# Reading the interface between a minibinder and the ECT2 BRCT domain

The target was a BRCT domain of mouse ECT2: MLNLVLCFTGFRKKEELVKLVTLVHHMGGVIRKECNSKVTHLVANCTQGEKFRVAVSLGTPIMKPEWIYKAWERRNEQCFCAAVD

The starting binder was a 94-residue helical miniprotein: MSKFLKELEEELIELVLRFPPSEASKALEAFASLTEERVEKSGDEELVRVFRLFFEEHSEFLEEALRSGSPERRKKAVRSFIYTFDYVMDDDDD

A model of the two together, with the target as the first chain:
Amino acid sequence: MLNLVLCFTGFRKKEELVKLVTLVHHMGGVIRKECNSKVTHLVANCTQGEKFRVAVSLGTPIMKPEWIYKAWERRNEQCFCAAVD
Amino acid sequence: MSKFLKELEEELIELVLRFPPSEASKALEAFASLTEERVEKSGDEELVRVFRLFFEEHSEFLEEALRSGSPERRKKAVRSFIYTFDYVMDDDDD
């Protein structure tokens, strides 16, 4: 099944980033520091920066943080693909 | 990853492996006490603040992983915790 490898950019407030990475771990996702070909999704809180430009160049899906929050809310309805055991 | 976090990671791996999986809550308490001591002694106020925030949010995930019967999985849990904490500290390229 799908394995999600996430990279984050544009999160100035540590409080929000901490919450997002924790939810991703609960759902079985993987987090990487570098935005490269191994990253399946870039979660962006801005449309600027090197990670954003790399994701556009590689064709990496770019998601807003709401994607993670909504996946968490719906976890009981159907498994988030990365969270499927 | 900083030398501080690399050394802390090694200490934490050794620490958690001294507990059986049935004592994951005790292992988590020991984990928190050691990490808090090292982070506070570093004198870095931002490091202390972010660690406390991160641990508060992430501790349940860590405890569940420490409850695994496999030493390899418990080591991986500590490594993942430290990697993610380091990421939170140094994540933004802007």
């Amino acid at each position: 099944m799908l394995n999600l490898v996430l990279c984050f950019t544009g999160f100035r407030k540590k409080e929000e980033l901490v919450k997002l990475v924790t939810l991703v771990h609960h759902m079985g996702g993987v987090i990487r520091k570098e935005c490269n070909s191994k990253v399946t999704h870039l979660v962006a809180n801005c449309t600027q920066g090197e990670k954003f430009r790399v994701a556009v160049s590689l064709g990496t899906p770019i998601m807003k943080p709401e994607w993670i929050y909504k996946a968490w809310e719906r976890r009981n309805e159907q498994c988030f693909c990365a969270a499927v055991d | 990853m900083s030398k501080f976090l690399k050394e802390l990671e090694e200490e934490l791996i050794e620490l958690v492996l001294r507990f059986p999986p049935s004592e994951a809550s005790k292992a988590l308490e020991a984990f928190a006490s050691l990490t808090e001591e090292r982070v506070e002694k570093s004198g870095d106020e931002e490091l202390v603040r972010v660690f406390r925030l991160f641990f508060e949010e992430h501790s349940e995930f860590l405890e569940e992983a420490l409850r695994s019967g496999s030493p390899e999985r418990r080591k991986k849990a500590v490594r993942s915790f430290i990697y993610t904490f380091d990421y939170v500290m140094d994540d933004d390229d802007d």

The site centered on a helical face of the target, running from charged K14 and E15 past V18, V21 and T22 to H25 and H26, with I31, R32 and K33 alongside. Binder helix 3 lay along that face, helix 4 spanned it and the neighboring segment, and an acidic tail followed. All structures and binding effects here were model predictions, and experiments might show something different.

## Where helices 3 and 4 met the target

The first mutant combined V50E, F54W and H58N, and the predicted verdict was, in short, much worse. In the starting binder, V50 had rested against target K14, F54 had covered target V18, and H58 had hydrogen-bonded to target T22 and H25. The mutant could not be placed reliably, so its contacts could not show whether the new charge, the bigger ring or the shorter polar group was responsible.

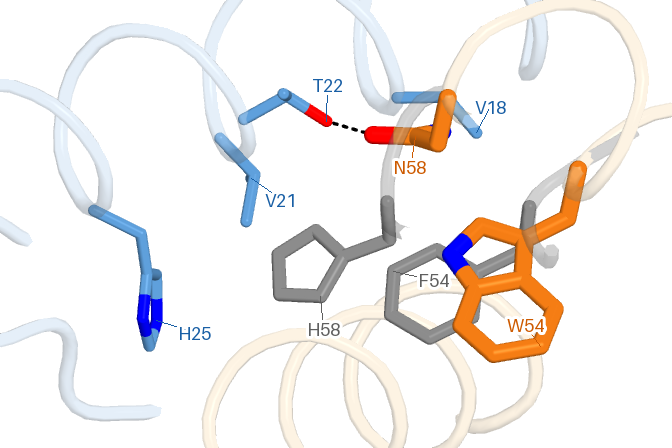
H58N and F54W are shown near target V18, V21, T22 and H25, with old side chains gray, new ones orange and target residues blue. Dashes in these pictures mark polar contacts in a single prediction; some don't hold up in repeat predictions, and the text doesn't count them.

In the E57N, T84S and M89I mutant, predicted binding was far weaker than in the starting design. Binder N57 still lay against target V18, and position 89 still only grazed target K14. S84 hydrogen-bonded to target H25 but, lacking threonine's methyl group, no longer packed against V21 and H25. Binder F61 also lost its contact with H25. Thinner packing may have mattered, though no single mutation could be blamed.

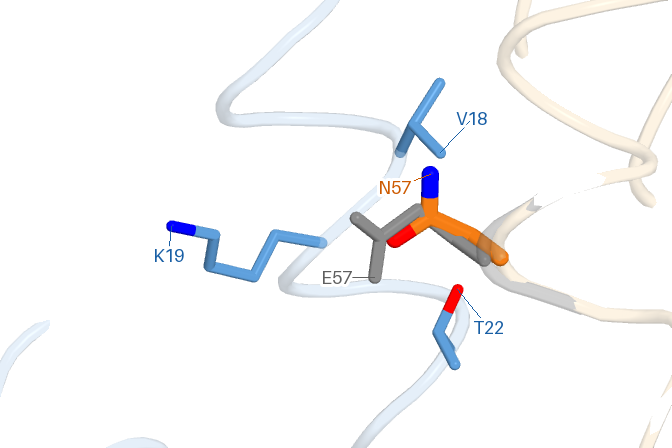
E57N is shown beside target V18, K19 and T22.

Upon T84Q, the complex was predicted to form less readily. The longer glutamine kept the contacts with target V21 and H25 and added a hydrogen bond to H25. Although other contacts appeared, binder H58 lost its own bond to H25, F61 left that ring, and L53 left target V18. The new bond seemed to come at its neighbors' expense.

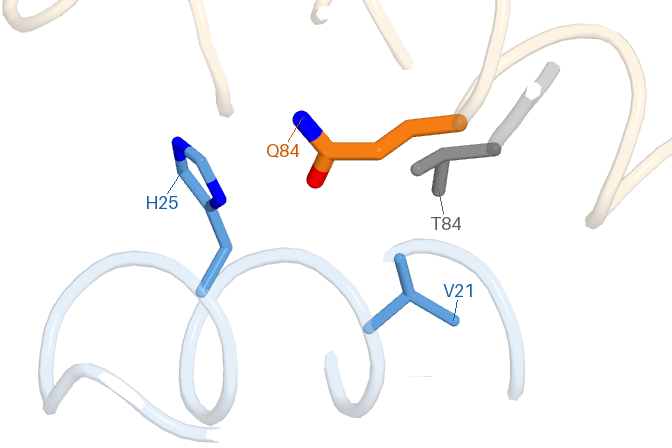
T84Q is shown with target V21 and H25.

Together, L53I, S80L and D94N yielded a binder expected to grip the target more firmly than the starting design. I53 preserved leucine's contacts with target E15 and V18, while position 94 remained peripheral. Where S80 had hardly reached target H25, L80 packed against it, although binder H58 packed there no longer. Binder V88, D92 and D93 gained contacts with target K14, G10 and E50, respectively. Covering the histidine ring with leucine was a plausible benefit, but it was not isolated. All three mutations were carried forward in the best design so far.

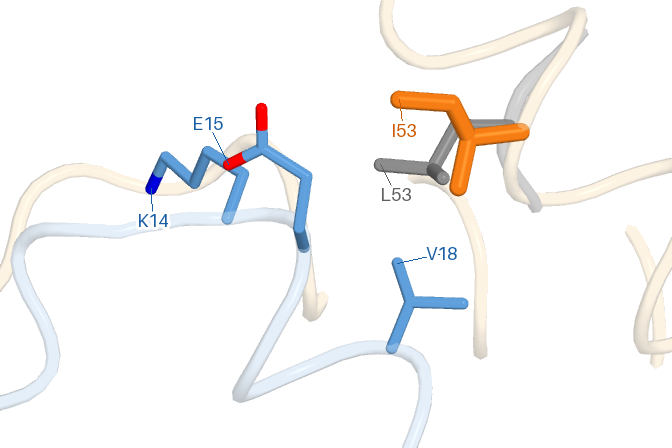
L53I is shown near target K14, E15 and V18.

## Around target K33 and the binder's tail

For F54T, Y83E and D91S together, the prediction in a word was worse. Binder Y83 had lain against target K33 and hydrogen-bonded to its backbone, whereas E83 merely brushed target H25. The small T54 gave up most of phenylalanine's contact with target V18. Binder D91, initially paired with target K14, had no stable partner in the best design so far, and S91 only skimmed target L17. Losing two aromatic surfaces may have outweighed the contacts gained elsewhere.

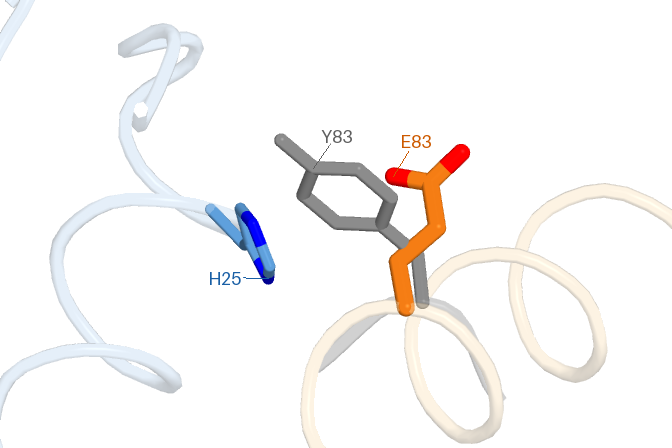
Y83E is shown near target H25, with the old binder superimposed on the new pose.

With V50Y, L80Y and Y83F, the modelled association was far weaker than in the best design so far. Bulky rings replaced the aliphatic side chains that had met target K14 and H25, and position 83, beside target K33, lost its hydroxyl. Crowding was conceivable, but no dependable arrangement of the complex emerged to support that reading.

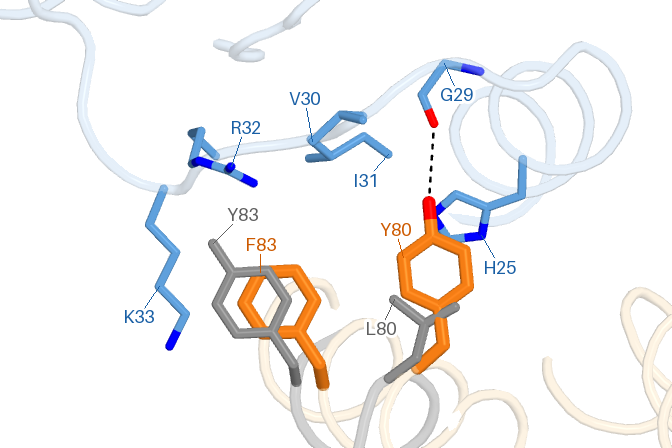
L80Y and Y83F are shown with target H25, I31, R32 and K33.

With D91S alone, the complex was expected to form less readily. Unlike the aspartate, S91 hydrogen-bonded to target K14 and, through its backbone, to target K51. However, binder D92 lost its bonds to target T9 and G10, and D93 came away from target E50. The tail apparently traded one set of contacts for a less useful one.

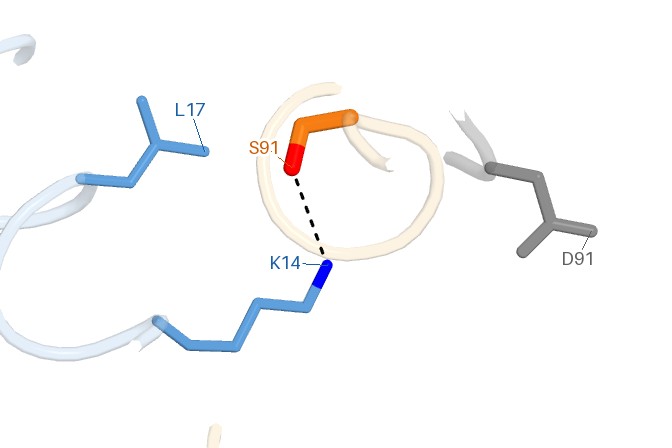
D91S is shown near target K14 and L17, with the old binder overlaid on the new pose.

Combining F54A, E57D and Y83F gave a binder predicted to hold the target less firmly. A54 scarcely reached target V18, and the shorter D57 kept target T22 but lost V18. F83 settled against target I31, giving up tyrosine's packing and hydrogen bond at K33. Either uncovering the valine or releasing the lysine could have contributed.

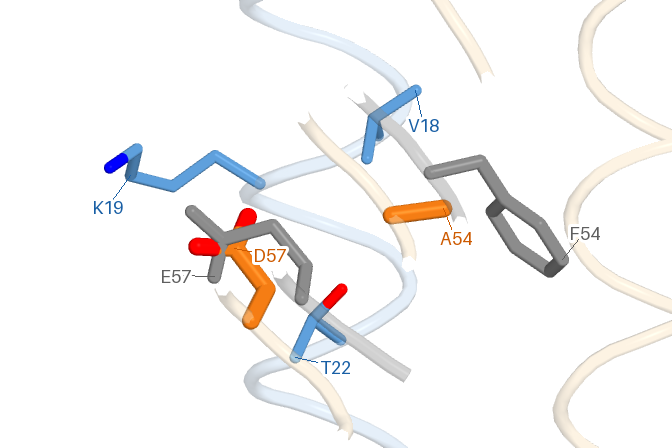
E57D and F54A are shown beside target V18, K19 and T22.

Y83E by itself could be summed up as much worse in the predictions. Glutamate found no lasting partner to replace tyrosine's hold on target K33, and binder D93 lost its contacts with target E50 and K51. A negative charge near target R32 and K33 thus seemed a poor substitute for a ring that both packed and hydrogen-bonded. The contacts did not clearly explain why the penalty had been milder alongside F54T and D91S.

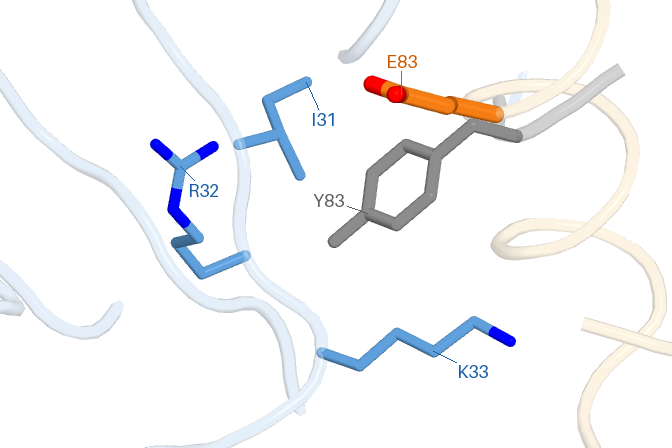
Y83E is shown with target I31, R32 and K33.

In the D90S mutant, computed binding was about as strong as in the best design so far. Serine gave up the salt bridge to target K33 but kept the backbone hydrogen bond to target K14, which needs no particular side chain. The bridge probably added little, as is common for charge pairs exposed to water. The mutation was not kept.

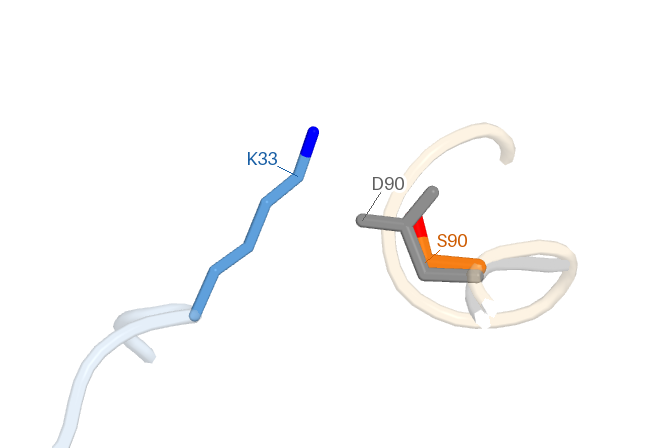
D90S is shown beside target K33.

## The middle of helix 3 and the tail

Upon E57N alone, the modelled complex formed less readily. Both side chains lay against target V18 and T22, so the contacts did not explain the decline. Glutamate's greater length or its charge may have mattered.

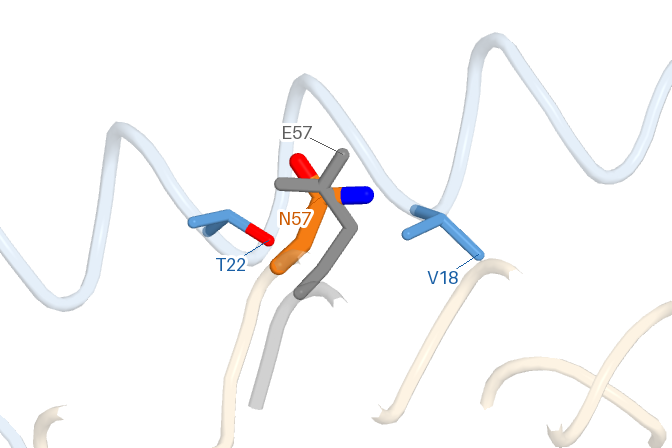
E57N is shown with target V18 and T22.

E57D, F61Y and D90E produced a binder with a far looser predicted grip. D57 retained target V18 and T22, while E90 kept the backbone bond to target K14 but lost the salt bridge to K33. Binder F61 had nestled against target H25 and H26, yet Y61 made no persistent contact, and binder H58 lost its bond to H25. The added hydroxyl may have been hard to accommodate there, though it was never tested alone.

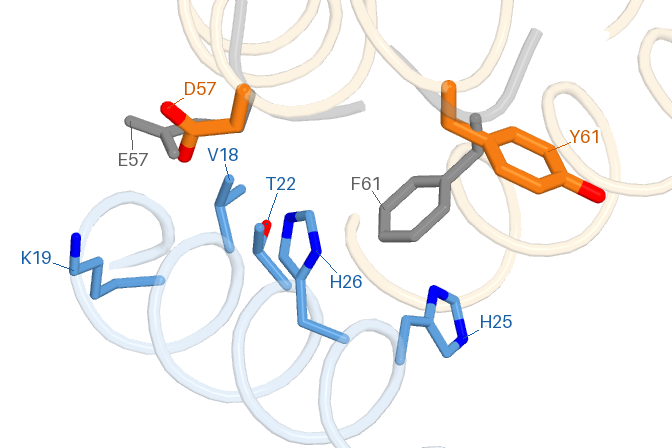
E57D and F61Y are shown near target V18, T22, H25 and H26.

In a word, the predicted effect of E60K, D92N and D93E was neutral. Binder position 60 had hardly engaged the target to begin with. N92 lost aspartate's bonds to target T9 and G10, while the longer E93 reached target K33 and formed a salt bridge with K51. These changes may have offset each other, and none was carried forward.

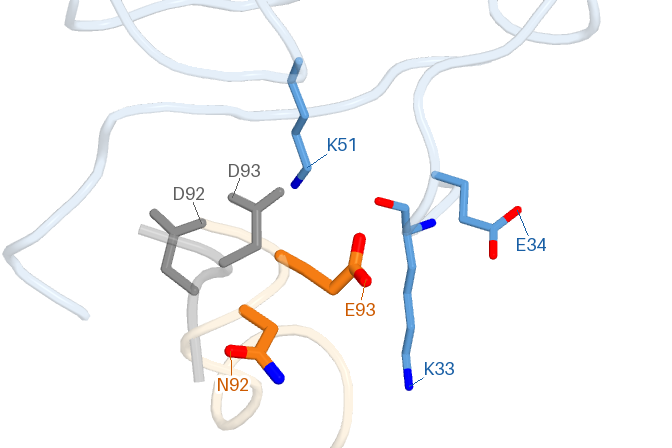
D93E and D92N are shown near target K33, E34 and K51, with the old binder superimposed on the new pose.

In the H58S mutant, predicted binding was far weaker than in the best design so far. Histidine had packed against target V21 and T22 while hydrogen-bonding to T22 and H25, whereas serine only just reached T22. Binder F61 also slipped off H25. Serine can form hydrogen bonds too, but it was presumably too short to span this part of the target.

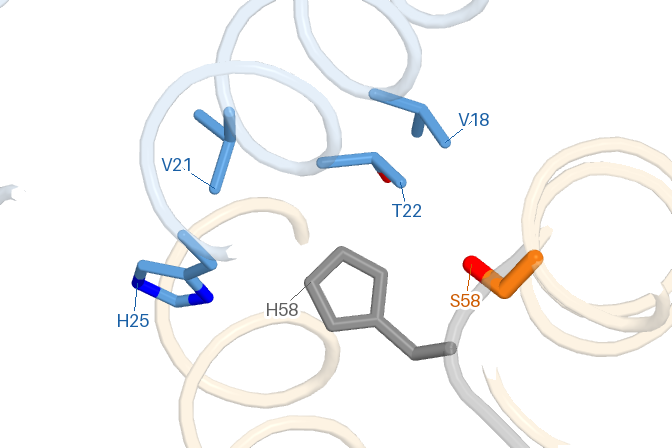
H58S is shown with target V18, V21, T22 and H25.

## Helix 4 and the tail near target I31 and K51

Upon Y87I, the complex was predicted to form more readily. Isoleucine kept the packing against target I31, R32 and K33, though it gave up contact with target F8 and the hydrogen bonds to the backbones of F8 and R32. Binder D90 gained a salt bridge with target K51 as D93 let go of E50 and K51. A compact hydrophobic group may have fitted more comfortably, but the contacts alone did not account for the gain. Y87I joined the best design so far.

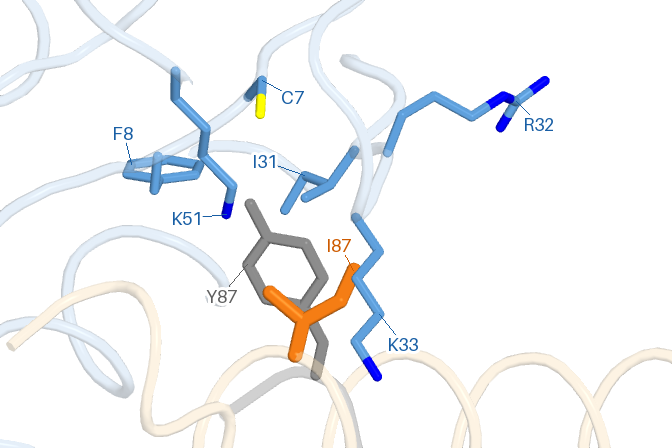
Y87I is shown among target F8, I31, R32, K33 and K51.

D92S yielded a binder expected to grip about as firmly as the best design so far. By then, binder D92 lay against target K51 and formed a salt bridge with it, while serine made no stable contact. That bridge seemed dispensable, perhaps because binder D90 also paired with K51. The mutation was not retained.

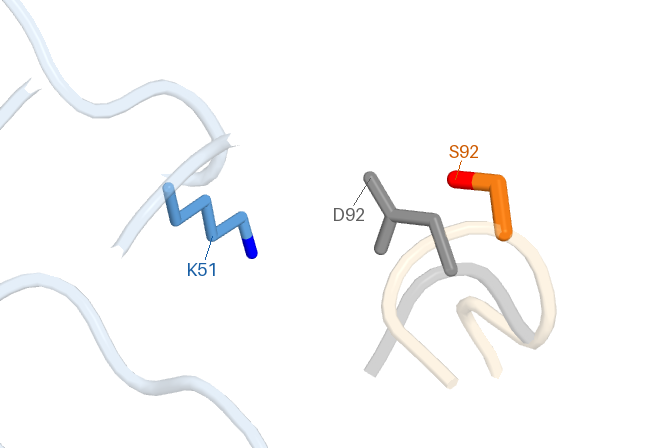
D92S is shown beside target K51.

## The interface as a whole

The best design overall carried L53I, S80L, Y87I and D94N, and was predicted to bind far better than the starting one: MSKFLKELEEELIELVLRFPPSEASKALEAFASLTEERVEKSGDEELVRVFRIFFEEHSEFLEEALRSGSPERRKKAVRLFIYTFDIVMDDDDN

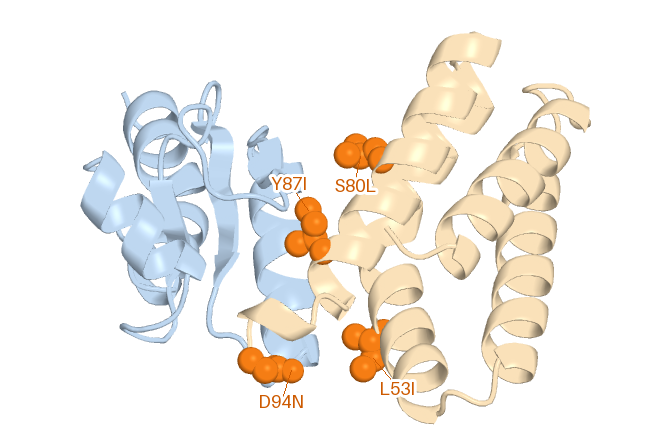
The final complex is shown with the target pale blue, the binder pale orange and the side chains changed from the start as orange spheres.

The predictions favored a binder that closely covered the target's helical face from V18 to H26. Single mutations supported histidine at binder position 58 to span target T22 and H25, glutamate over asparagine at 57, and compact threonine over glutamine at 84. Hydrophobic binder residues V50, I53, F54, F61 and L80 completed the surface, although their evidence came only from combined mutations.

Along target I31 to K33, the predictions favored tyrosine at binder position 83 but the smaller, nonpolar isoleucine at 87. The acidic tail tolerated serine at 90 or 92, though not at 91. The clearest changes to avoid were shrinking binder H58 to serine and replacing binder Y83 with glutamate, and new hydrogen bonds were not rewarded where neighboring contacts were lost with them, as in T84Q and D91S.